# A minibinder against a CheY-like receiver domain

The target was a CheY-like response regulator receiver domain protein from Campylobacterales.

Target sequence: MKILIVDDSKIARMGVIKSLKVVQPDAELIQATNGLEAVEFYEKENPDVVFLDLTMPVMDGYEALKRIREIDKEAQVIVVSADIQSEAKLRVLVAGAKNMYPKPINVDIMVQIFEQDLLL

Starting minibinder, 80 residues: SPTLAELQRRLRNAQAVLAELLALRARIERIIAYGPDPDASWNPPDPHLAYRIISKAIRDTRARIAELKRQVAEAKRRQQ

The two are predicted to dock like this:
């Protein structure tokens, strides 16, 4: 299983990685630091799951989500964001994300994601 | 087990979320009826899909509120 983690913050990426290593210890983890890298690495690596931040330099997460979904209509994207407003969540769901969760993601939330949101 | 105060806080938060969701659905209904809102920073490109998604979120939140109300009532009885 390949998992792409997209966030411009190294601390935020490591937080997601820590919980992923508990829930999916054998997964290959690929890191991107902005939306443009996320699109490029999606095309190159064809990951099974993307964890995507919304606020990033170069290309934000809304645009990255749109482009990833244009590349692969079956893309499984989980948005992770500091923005907890219902409109932000509606926006990413309409764009085709599987779900959205507030930062930080802990192990309990990561278990929920793999049990309820993803088709694996 | 959560305390009565914690359950009451969770209930207030869920009720606030429901109010926000209902306002958002009303906005989507106006977009369906009258077209995009020119004053909004975002209009859904597929307002019928947005309506279905928000309607599910409302149903889930109402179910959560009902369950929290039961837990609050039970916690009050244990306190007495």
């Amino acid at each position: 299983m390949k998992i792409l983690i997209v966030d411009d913050s190294k601390i935020a990426r490591m937080g997601v990685i820590k919980s992923l290593k508990v829930v999916q210890p054998d997964a290959e983890l690929i890191q991107a630091t902005n939306g443009l890298e996320a699109v490029e690495f999606y095309e190159k690596e064809n990951p099974d799951v993307v964890f995507l931040d919304l606020t990033m330099p170069v290309m934000d997460g809304y645009e990255a989500l749109k482009r990833i979904r244009e590349i692969d209509k079956e893309a499984q994207v989980i948005v992770v964001s500091a923005d907890i407003q219902s409109e932000a969540k509606l926006r990413v769901l309409v764009a085709g994300a599987k779900n959205m969760y507030p930062k930080p993601i802990n192990v309990d939330i990561m278990v929920q994601i793999f049990e309820q949101d993803l088709l694996l | 087990s959560p305390t009565l105060a914690e359950l009451q806080r969770r209930l207030r938060n869920a009720q606030a979320v429901l109010a926000e969701l209902l306002a958002l659905r009303a906005r989507i209904e106006r977009i369906i009826a009258y077209g995009p809102d020119p004053d909004a920073s975002w209009n859904p490109p597929d307002p019928h899909l947005a309506y279905r998604i928000i309607s599910k979120a409302i149903r889930d939140t109402r179910a959560r509120i009902a369950e929290l109300k039961r837990q609050v009532a039970e916690a009050k009885r244990r306190q007495q």

The starting site lay along a target helix, where S86, E87 and R91 bordered a hydrophobic patch of L90, L93 and V94. From the binder's first helix, E20 hydrogen-bonded to target S86, L24 lay against S86, E87 and L90, and R27 formed a salt bridge with E87. The binder's loop brought W42 and P45 to the patch, and its second helix added L49, A50 and I53.

All structures and effects on binding described here were computed by a predictive model, and none was measured. Each mutant was made from and compared with the current lead, initially the starting design. Mutated positions always belong to the binder.

## The loop and helices around target L90

The first mutant combined W to S at position 42 with I to F at position 53, and it ranked far worse. In the loop, W42 had covered target E87, L90 and R91, while I53 in the second helix had met L90, L93 and V94. The model could not place the mutant reliably. Serine offers little nonpolar surface and phenylalanine needs more room than isoleucine, so either could have spoiled the fit.

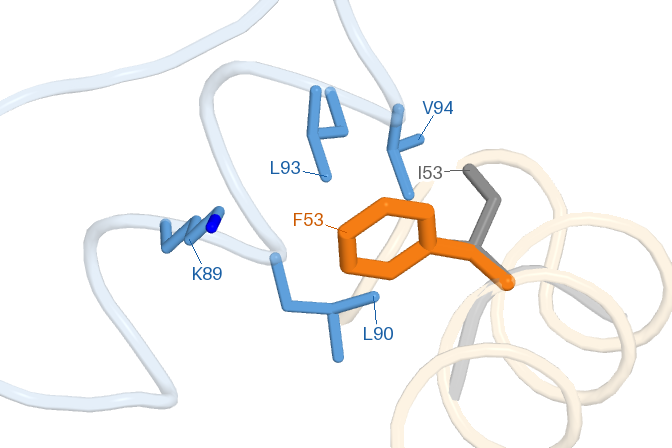
I to F at position 53, overlaid on the lead's pose near target L90, L93 and V94, with the old side chain gray, the new one orange and target residues blue. Only one of the repeated predictions is pictured each time, with dashes for its possible hydrogen bonds; the text follows the consensus of the predictions, so the two can differ.

E to Q at position 20 and L to R at position 24 together gave a far poorer predicted binder. These first-helix residues had both met target S86, and L24 had also reached E87 and L90. No dependable pose emerged. Glutamine can still form hydrogen bonds, which made a charge beside L90 the likelier difficulty, although the pair did not separate the effects.

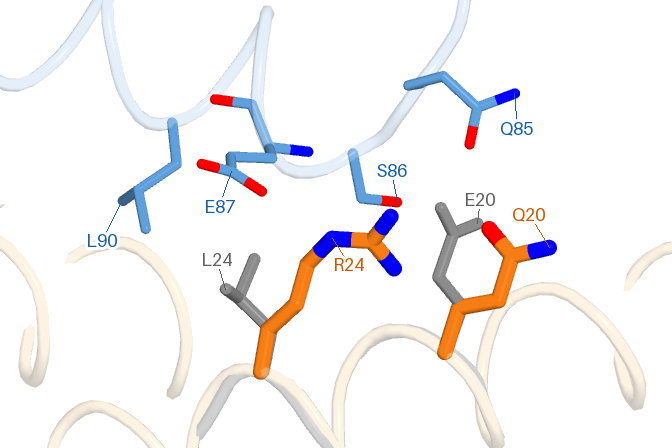
L to R at position 24 and E to Q at position 20, overlaid on the lead's pose near target S86, E87 and L90.

R to K at position 27, paired with A to W at position 50, was computed to be strongly unfavorable. R27 had bridged to target E87, and the small A50 had sat against L90. The mutant's placement was uncertain. Lysine preserved the positive charge, whereas tryptophan may have been too bulky for a space that had held a methyl group.

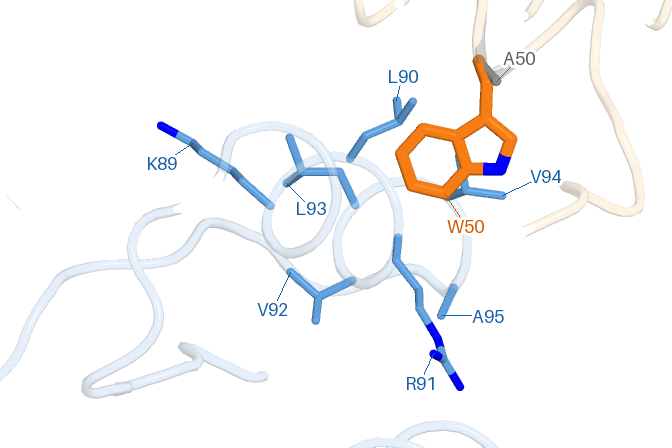
A to W at position 50, overlaid on the lead's pose beside target residues K89 to A95.

On its own, W to E at position 42 ranked far worse. The indole ring had spanned target E87, L90 and R91, and without it the model found no convincing complex. Glutamate presumably gave too little cover to L90, and any attraction to R91 would have come with repulsion from E87.

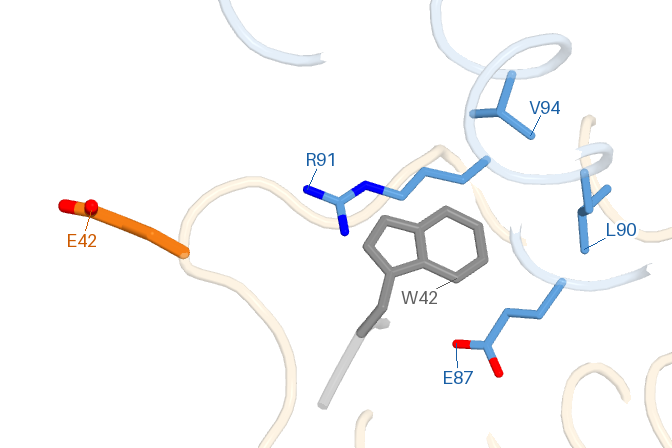
W to E at position 42, overlaid on the lead's pose near target E87, L90, R91 and V94.

W to Y at position 42 with A to R at position 63 was far inferior by the score. Tyrosine kept target L90 and R91 but lost E87, and position 63 made no lasting contact in either form. The binder shifted, so that its E20 paired with target K89 and its P45 left V94. The smaller ring may have seated the loop less well. The starting design remained the current lead.

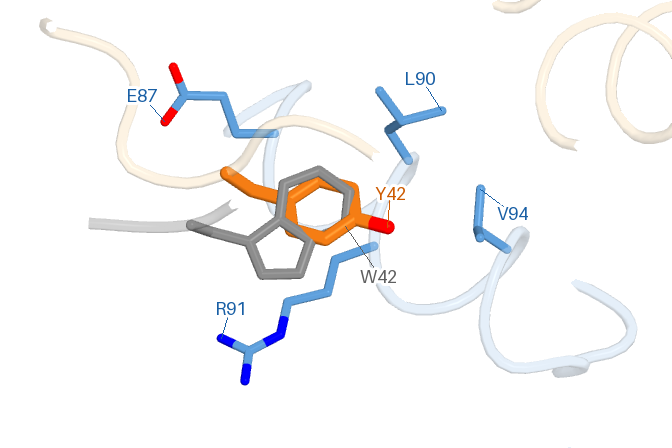
W to Y at position 42, with target E87, L90, R91 and V94.

## The polar edge at target S86 and E87

V to E at position 17 together with L to D at position 21 ranked better. In the first helix, V17 had lacked a steady partner and L21 had only grazed target S86. Now D21 hydrogen-bonded to S86, and E17 brushed the same residue. Polar side chains seemed to suit the surroundings of this hydroxyl, though neither mutation was tested alone. Both were carried forward in the current lead.

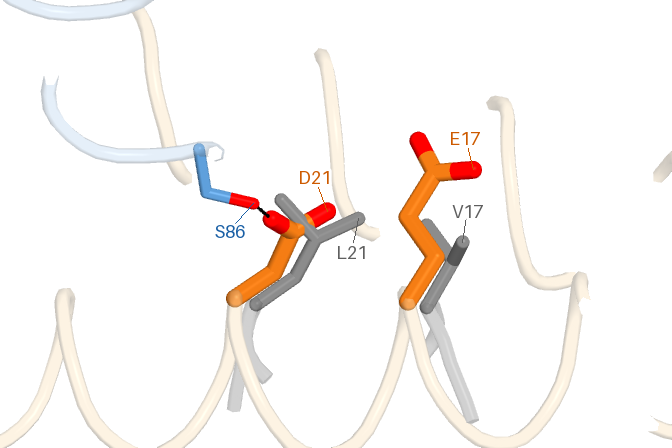
L to D at position 21 and V to E at position 17, with target S86.

Combining L to I at position 24 with W to Y at position 42 produced a much poorer predicted binder. It adopted a different pose. Position 24 moved from target S86 and L90 to R91 and V94, and position 42 from E87, L90 and R91 to L93 and V94. Both mutations were chemically conservative, which suggested that shape mattered here as well as hydrophobicity.

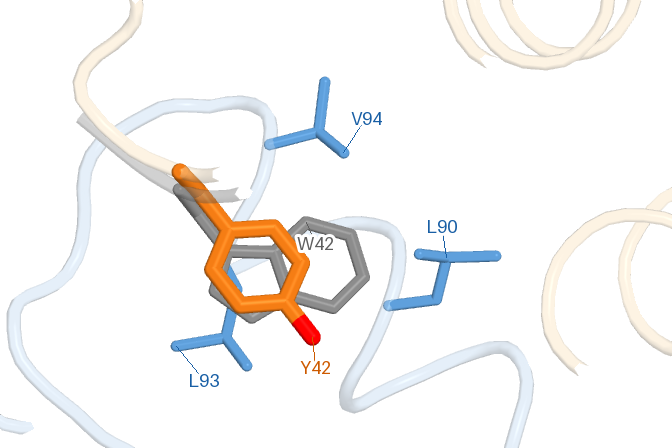
W to Y at position 42 near target L90, L93 and V94, with the previous binder overlaid on the new pose.

E to R at position 17 with I to V at position 53 was computed to be unfavorable. Where E17 had skimmed target S86, R17 in a shifted pose met N99 and formed a salt bridge with D117, but also approached the positive K89. The shorter V53 kept target L93 and gave up L90 and V94, while binder E20 and D21 lost their hydrogen bonds to S86. Thinner cover of the patch and charge repulsion were both plausible costs.

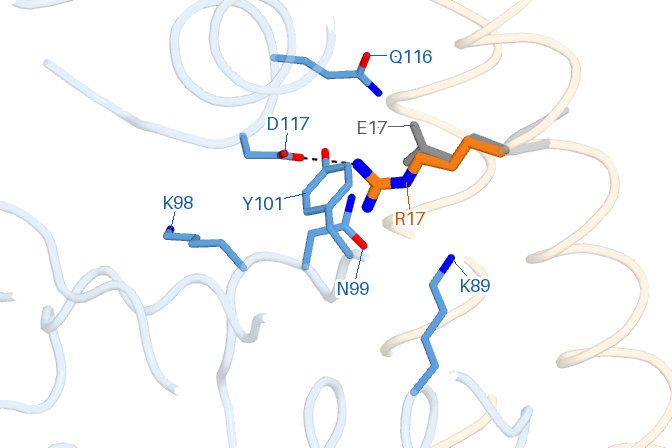
E to R at position 17 near target K89, N99 and D117, with the previous binder overlaid on the new pose.

A mutant carrying E to L at position 20 and I to V at position 54 ranked about the same. E20 had hydrogen-bonded to the backbone of target S86, whereas L20 found no regular partner. Position 54 stayed at the fringe of target L90. As the pose shifted, binder R9 and R10 gained salt bridges to target D108, while binder D21 lost its bond to S86. Gains and losses may have cancelled, and neither mutation was kept.

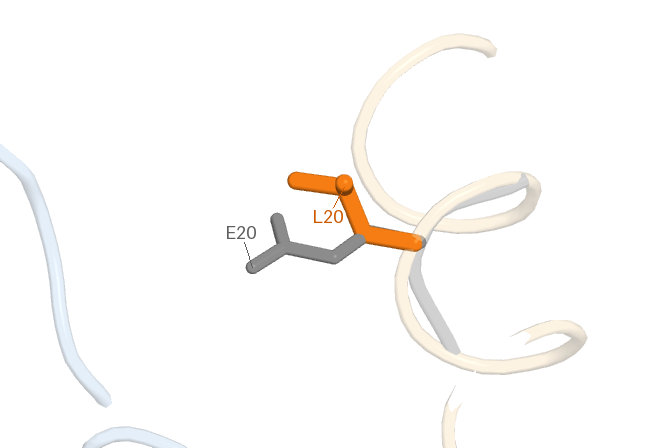
E to L at position 20, with the previous binder overlaid on the new pose and no target residue near enough to draw.

The single mutation R to F at position 27 was superior by the score. It exchanged a salt bridge with target E87 for a ring lying against both E87 and L90. The binder shifted, its R9 and R10 pairing with target D108 as its E20 and D21 released their bonds to S86. The D108 bridges had also appeared in the preceding mutant without net benefit, so added nonpolar cover of L90 was the more persuasive explanation. F27 joined the current lead.

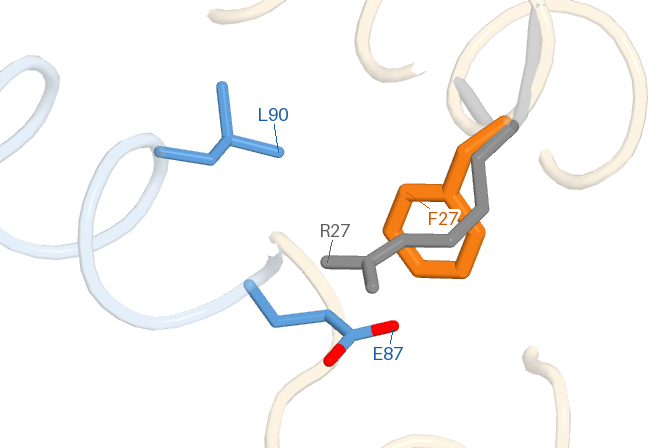
R to F at position 27 near target E87 and L90, with the previous binder overlaid on the new pose.

## The center of the hydrophobic patch

L to M at position 24 with I to K at position 28 ranked far worse. In the current lead, L24 rested on target S86, K89 and L90, and I28 also met L90. The mutant could not be positioned with confidence. Burying a lysine charge against leucine would be costly, although the more flexible methionine may have contributed.

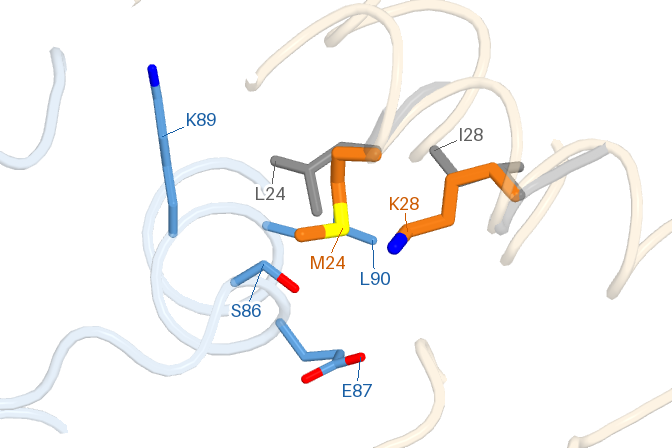
L to M at position 24 and I to K at position 28, overlaid on the lead's pose near target S86, E87, K89 and L90.

W to K at position 42, made alone, was computed to be highly unfavorable. The tryptophan had by now settled over target L90, R91 and V94, and its replacement left no trustworthy pose. Since both glutamate and lysine had fared badly here, the likely need was for a broad nonpolar face, which neither could supply.

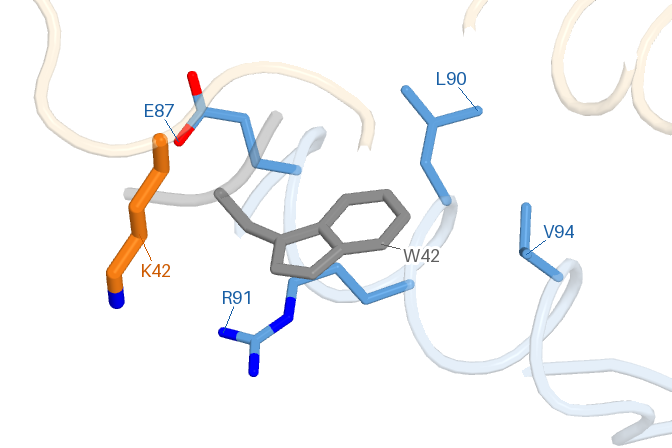
W to K at position 42, with target E87, L90, R91 and V94.

## The flank around target Q116

D to N at position 60 and R to Y at position 64 together made a better predicted binder. Both lay in the second helix. D60 had scarcely reached target Q116, but N60 hydrogen-bonded to its backbone, perhaps because an amide can donate a hydrogen bond where a carboxylate cannot. Y64 kept the arginine's contacts with target Q112 and Q116 and added packing and a hydrogen bond with E115. Binder E17 also gained a bond to Q116, despite nearing the negative target D117. The mutations shared the credit, and both entered the current lead.

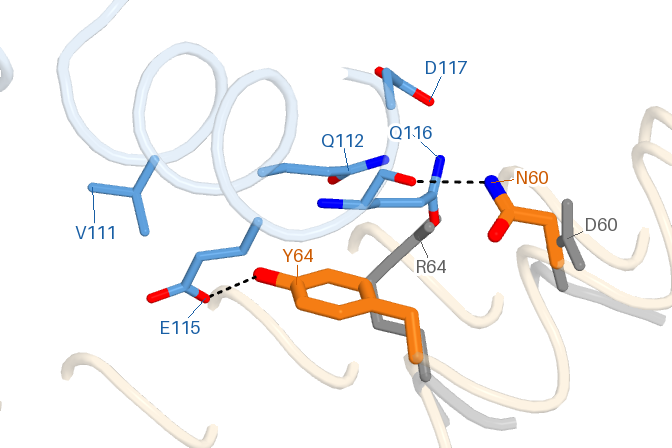
R to Y at position 64 and D to N at position 60, with target Q112, E115, Q116 and D117.

F to R at position 27 with N to D at position 60, restoring two starting residues, was far inferior by the score. R27 regained its salt bridge with target E87 at the expense of the ring's contact with L90, and D60 lost hold of Q116. The pose shifted, returning binder E20 and D21 to target S86 and taking binder R9 and R10 away from D108. This agreed with the earlier benefit of F27, but left the share of N60 unresolved.

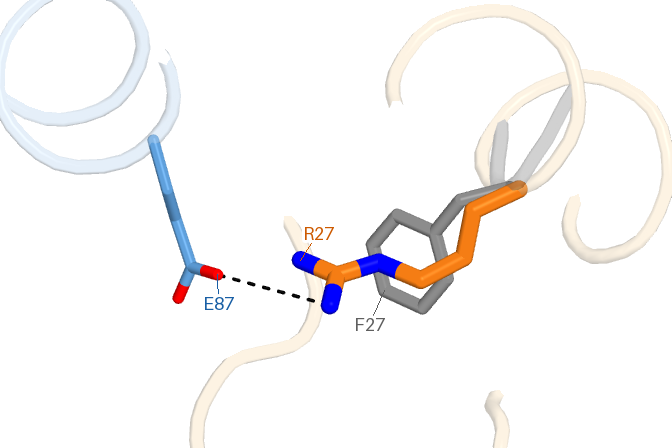
F to R at position 27 near target E87, with the previous binder overlaid on the new pose.

## The surface between target K89 and V94

D to E at position 21 with L to M at position 24 ranked worse. Position 21 retained its salt bridge with target K89, and methionine met S86, K89 and L90 as leucine had, so the direct contacts did not explain the result. Elsewhere, binder N13 left target I109, and binder F27 and A40 left E87. The longer side chains may have disturbed the surrounding fit.

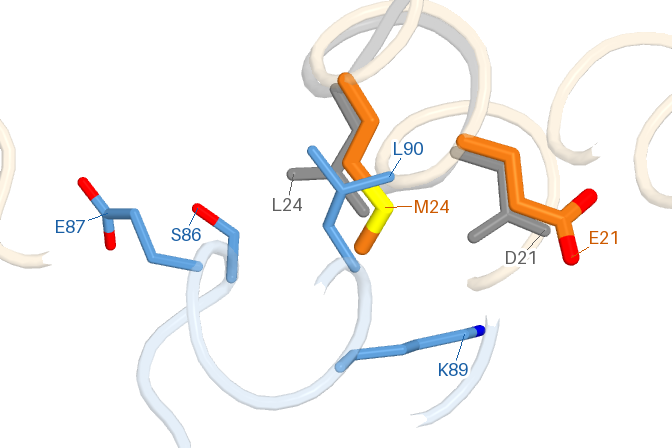
L to M at position 24 and D to E at position 21, with target S86, E87, K89 and L90.

Pairing W to Y at position 42 with I to W at position 54 gave a far poorer predicted binder. Y42 held target L90 and R91 but lost V94. W54 lay across target K89, L90 and L93, where isoleucine had only brushed L93. Meanwhile binder L24 lost target L90 and binder F27 lost E87, so the new bulk may have displaced existing packing.

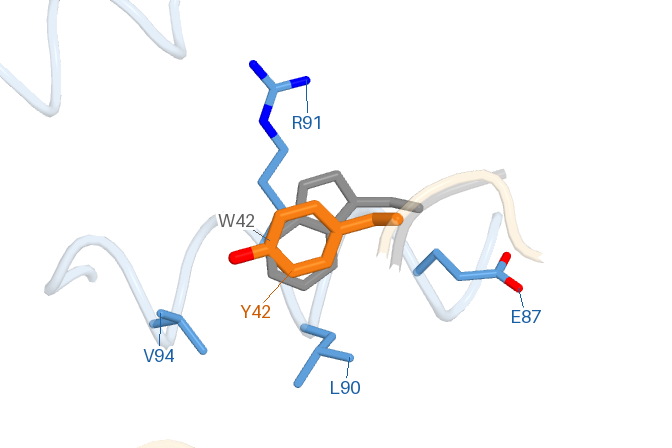
W to Y at position 42, with target E87, L90, R91 and V94.

L to H at position 24 with T to Y at position 61 was computed to be strongly unfavorable. Histidine kept the leucine's contacts with target K89 and L90 and replaced its packing against S86 with a hydrogen bond to that residue's backbone. Y61 traded the threonine's hydrogen bond to target Q116 for packing there and bonds to N99 and Q112, while binder E17 lost its bonds to all of these. Tyrosine may have competed with E17, and histidine may have been too polar beside L90. The current lead was unchanged.

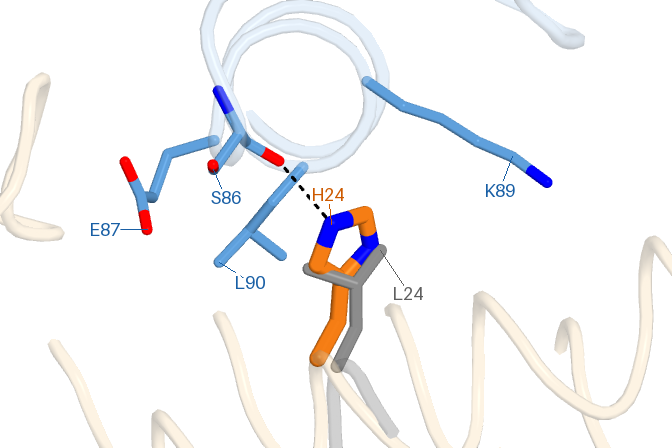
L to H at position 24, with target S86, E87, K89 and L90.

## The interface as a whole

The best design ranked far better than the start and had a confidently predicted interface. It carried V to E at position 17, L to D at position 21, R to F at position 27, D to N at position 60 and R to Y at position 64.

Final sequence: SPTLAELQRRLRNAQAELAEDLALRAFIERIIAYGPDPDASWNPPDPHLAYRIISKAIRNTRAYIAELKRQVAEAKRRQQ

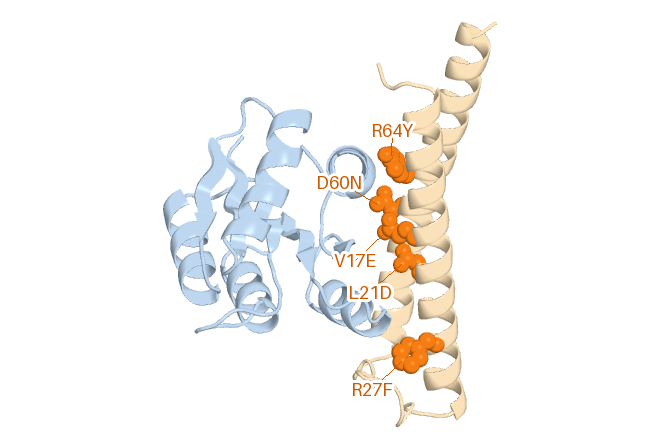
The whole final complex, with the target pale blue, the binder pale orange and side chains that differ from the start as orange spheres.

The predictions favored close nonpolar cover of target L90, L93 and V94, supplied by binder L24, F27, I28, W42, P44 and I53. Single mutations gave the clearest evidence, supporting tryptophan at position 42 and phenylalanine over a salt-bridging arginine at position 27. Support for leucine at 24 and isoleucine at 28 and 53 came only from paired mutations.

Around this center, the predictions favored polar partners. Acidic residues at binder positions 17 and 21 paired with target K89, and E17 also hydrogen-bonded to target N99, Q112 and Q116. Binder R9 and R10 met target D108, while an amide at position 60, threonine at 61 and tyrosine at 64 engaged the flank around target Q116.

The predictions disfavored charge of either sign at position 42, and every mutant with tyrosine there also ranked far worse. With less certainty about the individual cause, they argued against replacing L24, placing lysine at 28, resizing I53, or adding large rings at binder positions 50, 54 and 61. Overall, they favored adding polar contacts at the edges while keeping the packing around target L90 intact.